# Substitutions in a minibinder against a Post-SET domain-containing protein

The target is a Post-SET domain-containing protein from sordariomyceta.

Target sequence: MAPLTPTWVQPSHPSIQEVQHATDGSFTTRSLSRVALPPFAVFAKLSFPPCTEAPEPTYATVQMGKDKHLNLNSDLLYINHSCEPSLIFDMSSFNVLVGHKGIQPGDELTFFYPSTEWSMAQAFECNCATPSCRGTISGAKDMSPKSLEGVWLSAHIRQLLEERDSANASVPVAPGKSAKVNGVAPKEGVTSRELSGEMGGDTTARA

Starting binder sequence: QQPLESMSEEERQRYYEELMEKLMKYQGKGRGIPLEWFLAKSEEEQREVLEQMRALLEKLEREYRERQ

A model of the two together, with the target as the first chain:
């Protein structure tokens, strides 16, 4: 359950993050940057405060690797989803990085949730209002290949996509249908190997 | 459903958490107002918040079903 009593001192990141409560009766929050930082700068280290492993995913957890879900134990949990995010949760380096556009004070802090979450218990309708909004958001496992184009993905997500795509390429077509060798490979989109970025874990920024 | 007036403080806290989880589902972000905000309110204010949350949830659920 997401809105538990915090086990940390709030605010946890007062010099870089402001958490705001909505006043429109929606009972929502958002996070704003207090700093200006260039693209791919370190916004925050996930090592401080220390994360703890959660027994199951919640709103407040972020997936690390194939099987672990971490309590962030900080106000970083209030960072919302966007389909055009301002931040990158790079779980392999254990850093929150600034996205390719940089950030300025007052910008909303967001990340692309499927970039870390392979499977989510419940999909949701995205309200990010960006031109590239994907509509329904779920874990990367259940997102269309098209919906995962043009965004940075954590290494474990790229690996899981590659493993799924390799396993699907090896599975014989059911009897009674023509087998398609390479013609079926792109039905689930480009593998993370094919999208490996110039920027360590960036899958699509080949400007 | 248990009447709000008969709920203990612990029951109101659990109900707040339950309602917030459901509201987050329909609003699609990790963006619940922290529990501390709710706990800082008087008992009467807590009931008013829970009533507002329940009404919002009913509206969002109805709208979701109509889009199906």
């Amino acid at each position: 359950m997401a809105p538990l009593t915090p086990t940390w001192v709030q605010p946890s990141h007062p010099s870089i993050q402001e958490v705001q409560h909505a006043t429109d009766g929606s009972f929502t929050t958002r996070s704003l940057s207090r700093v200006a930082l260039p693209p791919f700068a370190v916004f925050a280290k996930l090592s401080f405060p220390p994360c703890t492993e959660a027994p199951e995913p919640t709103y407040a957890t972020v997936q690390m690797g194939k099987d672990k879900h971490l309590n962030l134990n900080s106000d970083l949990l209030y960072i919302n989803h966007s389909c055009e995010p301002s931040l990158i949760f790079d779980m392999s380096s254990f850093n929150v990085l600034v996205g390719h556009k940089g950030i300025q004070p007052g910008d909303e802090l967001t990340f692309f949730y499927p970039s870390t979450e392979w499977s989510m218990a419940q999909a949701f309708e995205c309200n990010c209002a960006t031109p590239s909004c994907r509509g329904t958001i779920s874990g990367a496992k259940d997102m269309s290949p098209k919906s995962l184009e043009g965004v940075w993905l954590s290494a474990h997500i790229r690996q899981l996509l590659e493993e799924r795509d390799s396993a699907n390429a090896s599975v014989p077509v059911a009897p009674g249908k023509s087998a398609k060798v390479n013609g079926v490979a792109p039905k689930e989109g480009v593998t993370s190997r094919e999208l490996s970025g110039e920027m360590g874990g960036d899958t699509t920024a080949r400007a | 459903q248990q009447p709000l007036e008969s709920m203990s403080e612990e029951e109101r806290q659990r109900y707040y958490e339950e309602l917030m989880e459901k509201l987050m589902k329909y609003q699609g972000k990790g963006r619940g107002i922290p529990l501390e905000w709710f706990l800082a309110k008087s008992e009467e204010e807590q009931r008013e918040v829970l009533e507002q949350m329940r009404a919002l949830l009913e509206k969002l659920e109805r709208e979701y079903r109509e889009r199906q």

All structures and binding effects here are computed estimates that experiments would still have to confirm.

## K29G

Replacing the binder's loop residue K29 with glycine is expected to help. The lysine rests against target N80, whereas glycine only grazes N80, Y113, F124 and E125. Nearby, binder K25 and G28 gain backbone hydrogen bonds with target E125, and binder Q27 settles against target T28. Glycine's flexibility and small size probably let the loop lie closer to this surface. This variant becomes the parent, the design on which further substitutions are made.

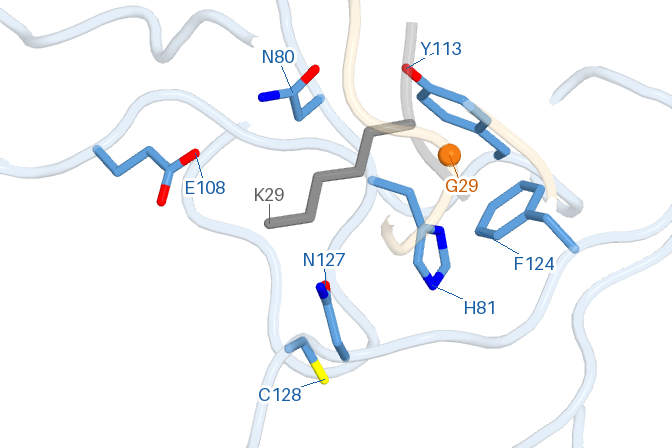
K29G, with the old side chain in gray, the new residue in orange, and target residues including N80, Y113 and F124 in blue. Here and below, any dashes link polar atoms that lie close in one sampled model; only those that persist from model to model count as bonds in the text.

## R31M

R31M leaves predicted binding about the same. The arginine side chain hydrogen-bonds to target Y113 and to the backbone of Y59 and L77. Methionine gives up those bonds but lies against target Y59, L77 and Y78, and it keeps the backbone pairing with target T29. Nonpolar contact from a flexible side chain may make up for the lost polar bonds. The parent keeps R31.

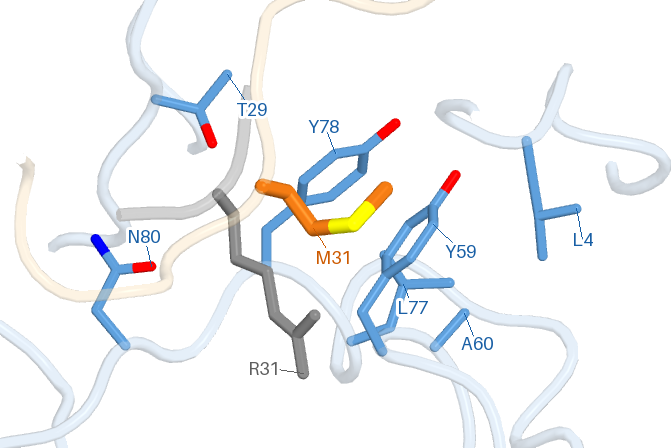
R31M among target T29, Y59, L77, Y78 and N80.

## R14A/G29Q

Together, R14A and G29Q are predicted to destabilize the complex. Binder position 14 has no lasting target contact as either residue. Q29 reaches target N80 and pairs with the backbone of target H81, while binder M24 loses its contact with target Y59. The earlier benefit of glycine makes G29Q the likelier cause, although R14A could affect the binder's own first helix. Neither is kept.

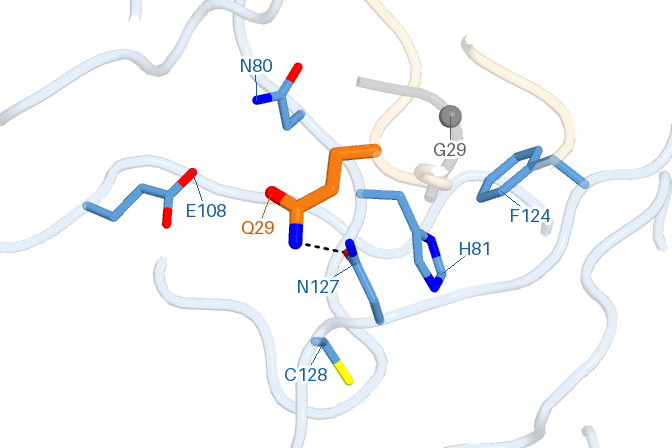
G29Q beside target N80, H81 and F124.

## Q13N/E21A

The Q13N/E21A variant is superior by the score. Both positions lie in the binder's first helix. Residue 13 makes no steady target contact before or after, and residue 21 keeps a hydrogen bond from its backbone to target Q122. Elsewhere, binder Q27 gains a bond to target N127, while binder I33 and P34 lose contact with target T29 and H21, respectively. These mixed changes do not clearly explain the gain or assign it to either substitution. Both enter the parent.

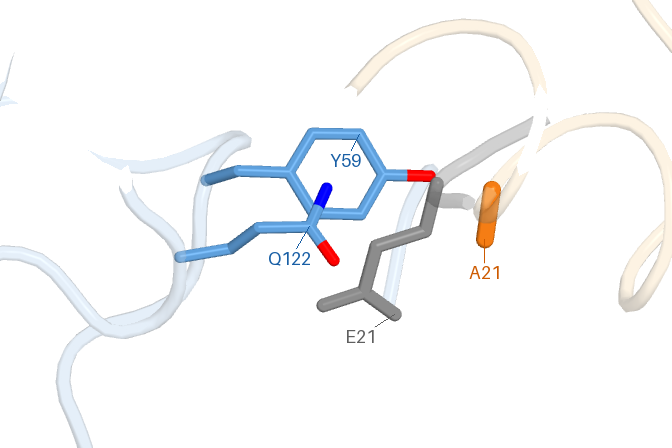
E21A with target Y59 and Q122.

## G29Q/G32M

Combining G29Q with G32M is expected to hurt binding severely. In the parent, both loop glycines only skim the target. Q29 now hydrogen-bonds to target N80 and M32 leans on target Y59, but binder R31, between them, loses its backbone bonds to target T29 and its packing against Y59. The new side chains seem to gain their contacts at the expense of the loop's alignment. The parent stays as it is.

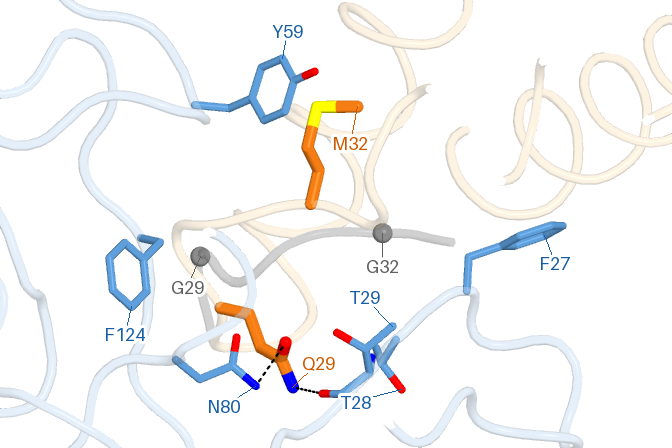
G29Q and G32M near target F27, T29, Y59 and N80.

## M20W

M20W, in the first helix, is computed to be strongly unfavorable. Methionine sits against target F27, whereas tryptophan lies against target A2, P3 and Y59. Binder I33 also loses its backbone pairing with F27, and binder Q27 its bond to target N127. The rigid indole is probably too bulky for the space that methionine fills, so extra hydrophobic surface brings no advantage. M20 is retained.

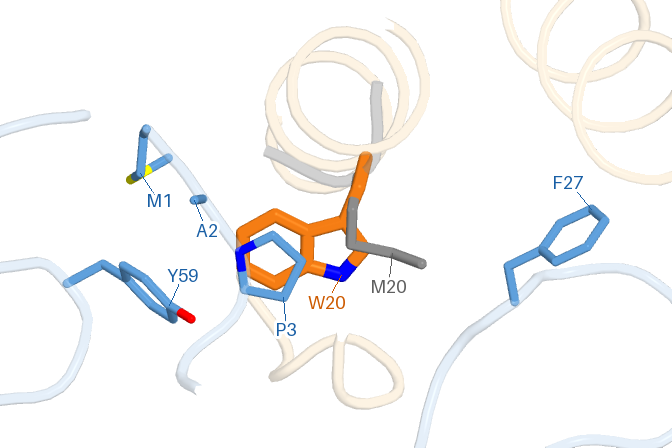
M20W with target A2, P3, F27 and Y59.

## A21E/G29K

A21E/G29K restores two starting residues and is far inferior by the score. The binder shifts on the target, and position 21 loses its backbone bond to target Q122. K29 now touches target N127, but binder Q27, R31 and Y64 lose their packing against target T28, Y59 and E125, respectively. The result fits a preference for small residues at these positions, though it does not separate their effects. The parent keeps A21 and G29.

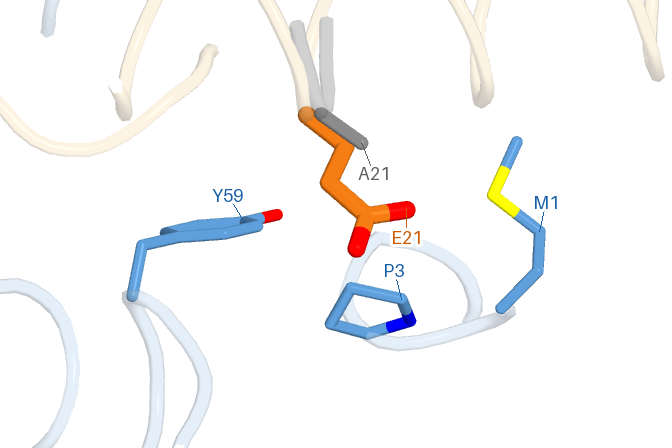
A21E near target M1, P3 and Y59, with the old binder laid onto the new pose.

## R31Y/L56M

The pair R31Y/L56M is predicted to destabilize the complex greatly. Tyrosine still meets target Y59 and L77, but the hydrogen bonds from position 31 to target T29 and Y59 disappear, and the binder shifts. In the third helix, L56 lies against target S26 and F27, whereas M56 only brushes G25 and S26. Both the loop and the helix lose contacts, so either substitution could be responsible. Both are dropped.

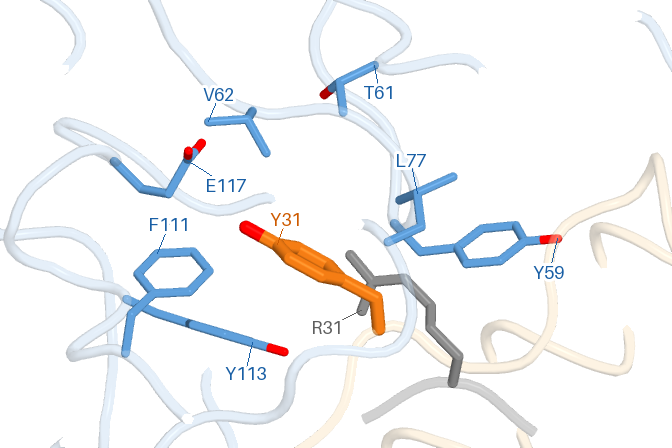
R31Y among target Y59, L77, F111 and Y113.

## G29Q/L35P

G29Q with L35P is computed to be unfavorable. L35, in the second helix, has no steady target contact, and proline there scarcely reaches target Y59. Q29 again hydrogen-bonds to target N80, while the backbone bonds from binder R31 to target T29 and from binder I33 to target F27 are lost. Proline may constrain the neighboring loop, but glutamine at 29 is common to several losing variants, which suggests it fits poorly. The parent is unchanged.

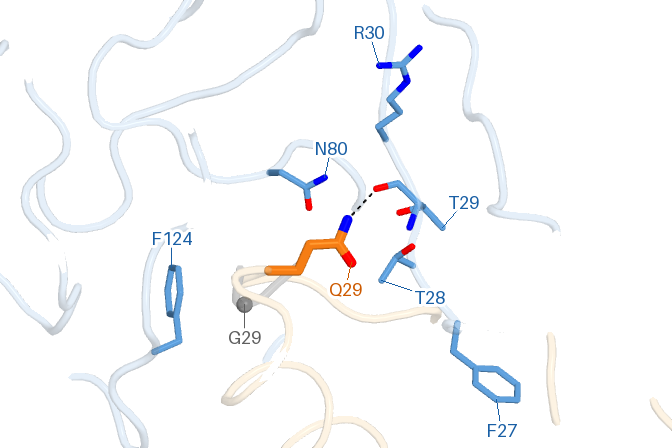
G29Q beside target F27, T28, T29 and N80.

## S6G/I33P

S6G/I33P is expected to hurt. Binder position 6 makes no lasting target contact in either form. I33 lies against target H21 and F27 and pairs with the backbone of F27, and of these contacts proline keeps only the packing against F27. Proline has no amide hydrogen to donate, which plausibly explains the missing bond and makes I33P the likelier cause. Neither substitution is carried forward.

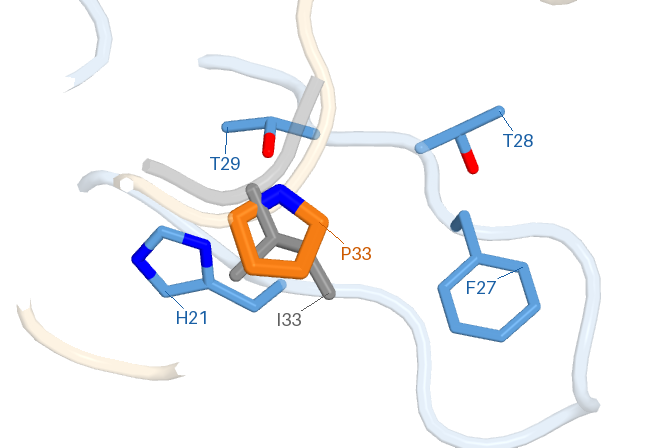
I33P with target H21, F27, T28 and T29, the old binder laid onto the new pose.

## Q27Y

On its own, the loop substitution Q27Y is far inferior by the score. Glutamine hydrogen-bonds to the backbone of target S26 and touches T28, while its own backbone bonds to target N127. Tyrosine lies against S26 and T28 but makes neither bond, although binder Y26 picks up a bond to N127. The site appears to suit a slender amide better than an aromatic ring. Q27 stays.

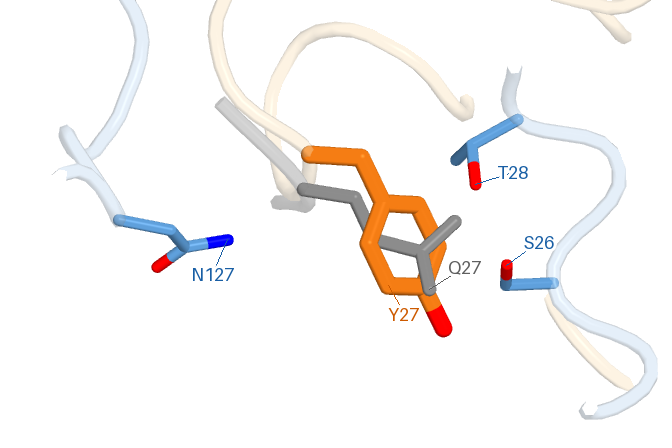
Q27Y next to target S26, T28 and N127.

## G30K/E36K

Introducing two lysines, G30K/E36K, is predicted to stabilize the complex. G30 hardly reaches target N80, whereas K30 rests against both T28 and N80. In the second helix, E36 only grazes target P6, while K36 lies along target Q10 and hydrogen-bonds to its backbone. Binder R14, E17 and R31 also gain contacts with target P3, Y59 and Y113, respectively.

Lysine offers a long nonpolar stem and a hydrogen-bonding tip, and the new contacts apparently outweigh the loss of the backbone bonds to target E125 and N127 gained earlier. Neither lysine is tested alone, and both join the parent.

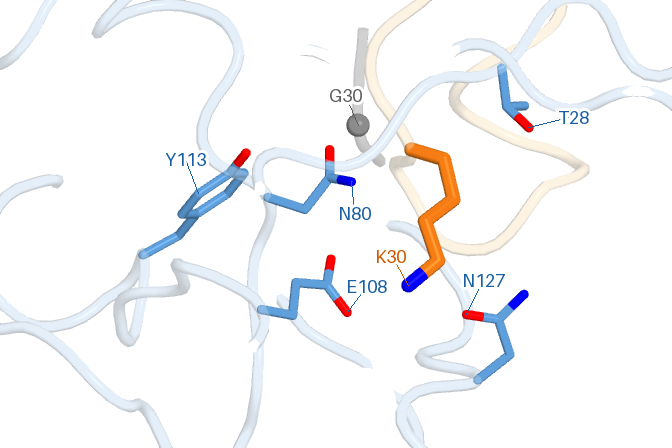
G30K near target T28, N80, Y113 and N127.

## E17F/R31W

The aromatic pair E17F/R31W is computed to be unfavorable. F17 touches target M1 and P3 but cannot make glutamate's hydrogen bond to target Y59. W31 preserves the backbone pairing with target T29, yet loses arginine's bonds to Y59 and Y113. Binder M20 and M24 also lose contact with target F27 and Y59, respectively, suggesting that the added bulk disturbs the seating of the first helix. The variant is set aside.

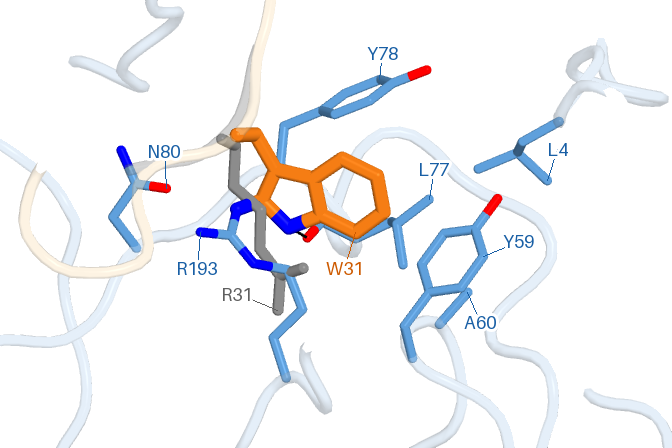
R31W among target Y59, L77, Y78 and N80.

## E17G

E17G is expected to make little difference. Glycine loses the hydrogen bond to target Y59 and only skims M1 and P3, and binder R14 also loses contact with P3. These contacts therefore seem dispensable. By inference, the preceding variant suffers more from its added rings than from losing the glutamate. The parent retains E17.

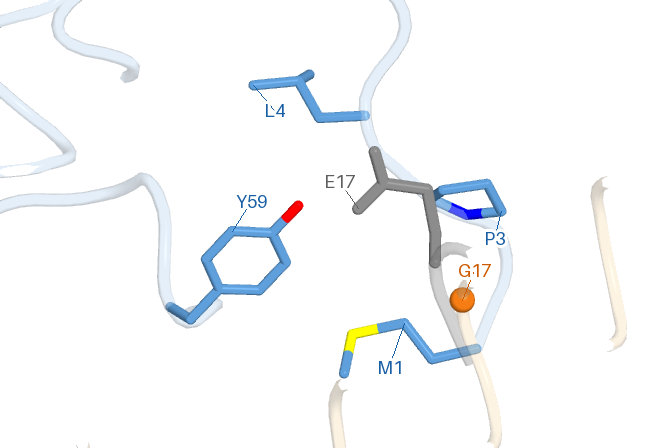
E17G with target M1, P3, L4 and Y59.

## I33W/L56A

I33W/L56A is inferior by the score. W33 keeps the backbone pairing with target F27 and adds hydrogen bonds to the backbone of target A22 and T28. However, A56 gives up leucine's close contact with target S26 and F27, and binder R14, E17 and M24 lose contacts with target P3 or Y59. The tryptophan may displace the first helix, or the alanine may leave a gap beside F27. Neither is kept.

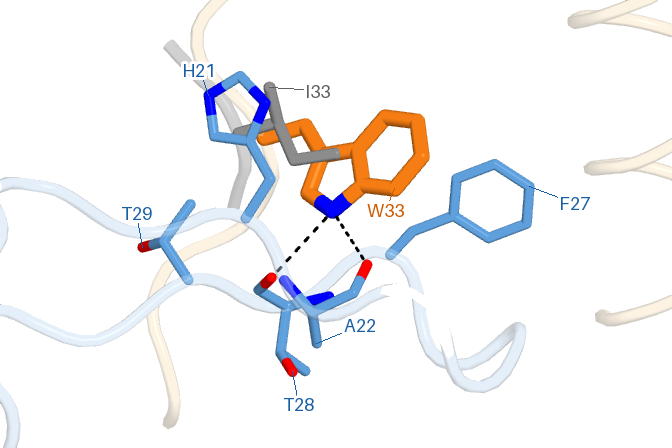
I33W beside target H21, A22, F27 and T28.

## The final design and what the target wants

The best design carries Q13N/E21A/K29G/G30K/E36K. It is far superior to the start by the score, and its interface is predicted with confidence.

Final binder sequence: QQPLESMSEEERNRYYEELMAKLMKYQGGKRGIPLKWFLAKSEEEQREVLEQMRALLEKLEREYRERQ

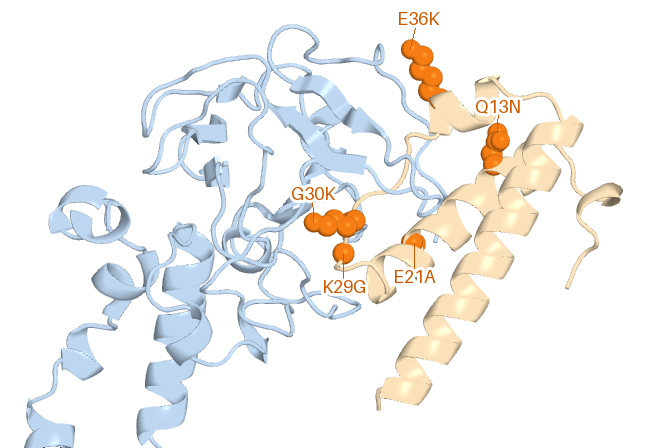
The final complex, with the target in pale blue, the binder in pale orange and side chains that differ from the start as orange spheres.

The predictions favor a largely hydrophobic pocket around target F27, formed by binder M20, I33, W37, V49, Q52, M53 and L56. Methionine suits position 20 much better than tryptophan. Isoleucine at 33 and leucine at 56 also seem worth keeping, although both are changed only in paired substitutions.

They also favor a binder loop whose backbone pairs with target T29 and F27 through positions 31 and 33. This loop does best with a hydrogen-bonding glutamine at 27, glycine at 29 and probably at 32, and a long, flexible residue at 31, arginine or methionine, against target Y59 and Y78. Lysines at binder positions 30 and 36 are favored as a pair, as are N13 and A21, while the side chain of E17 appears optional.

The changes to avoid are aromatic rings at binder positions 20 and 27 and larger residues at 29, and, less certainly, rings at 31 and proline or tryptophan at 33. In these models, a new side-chain contact does not compensate when the loop loses its backbone pairing with target F27 or T29.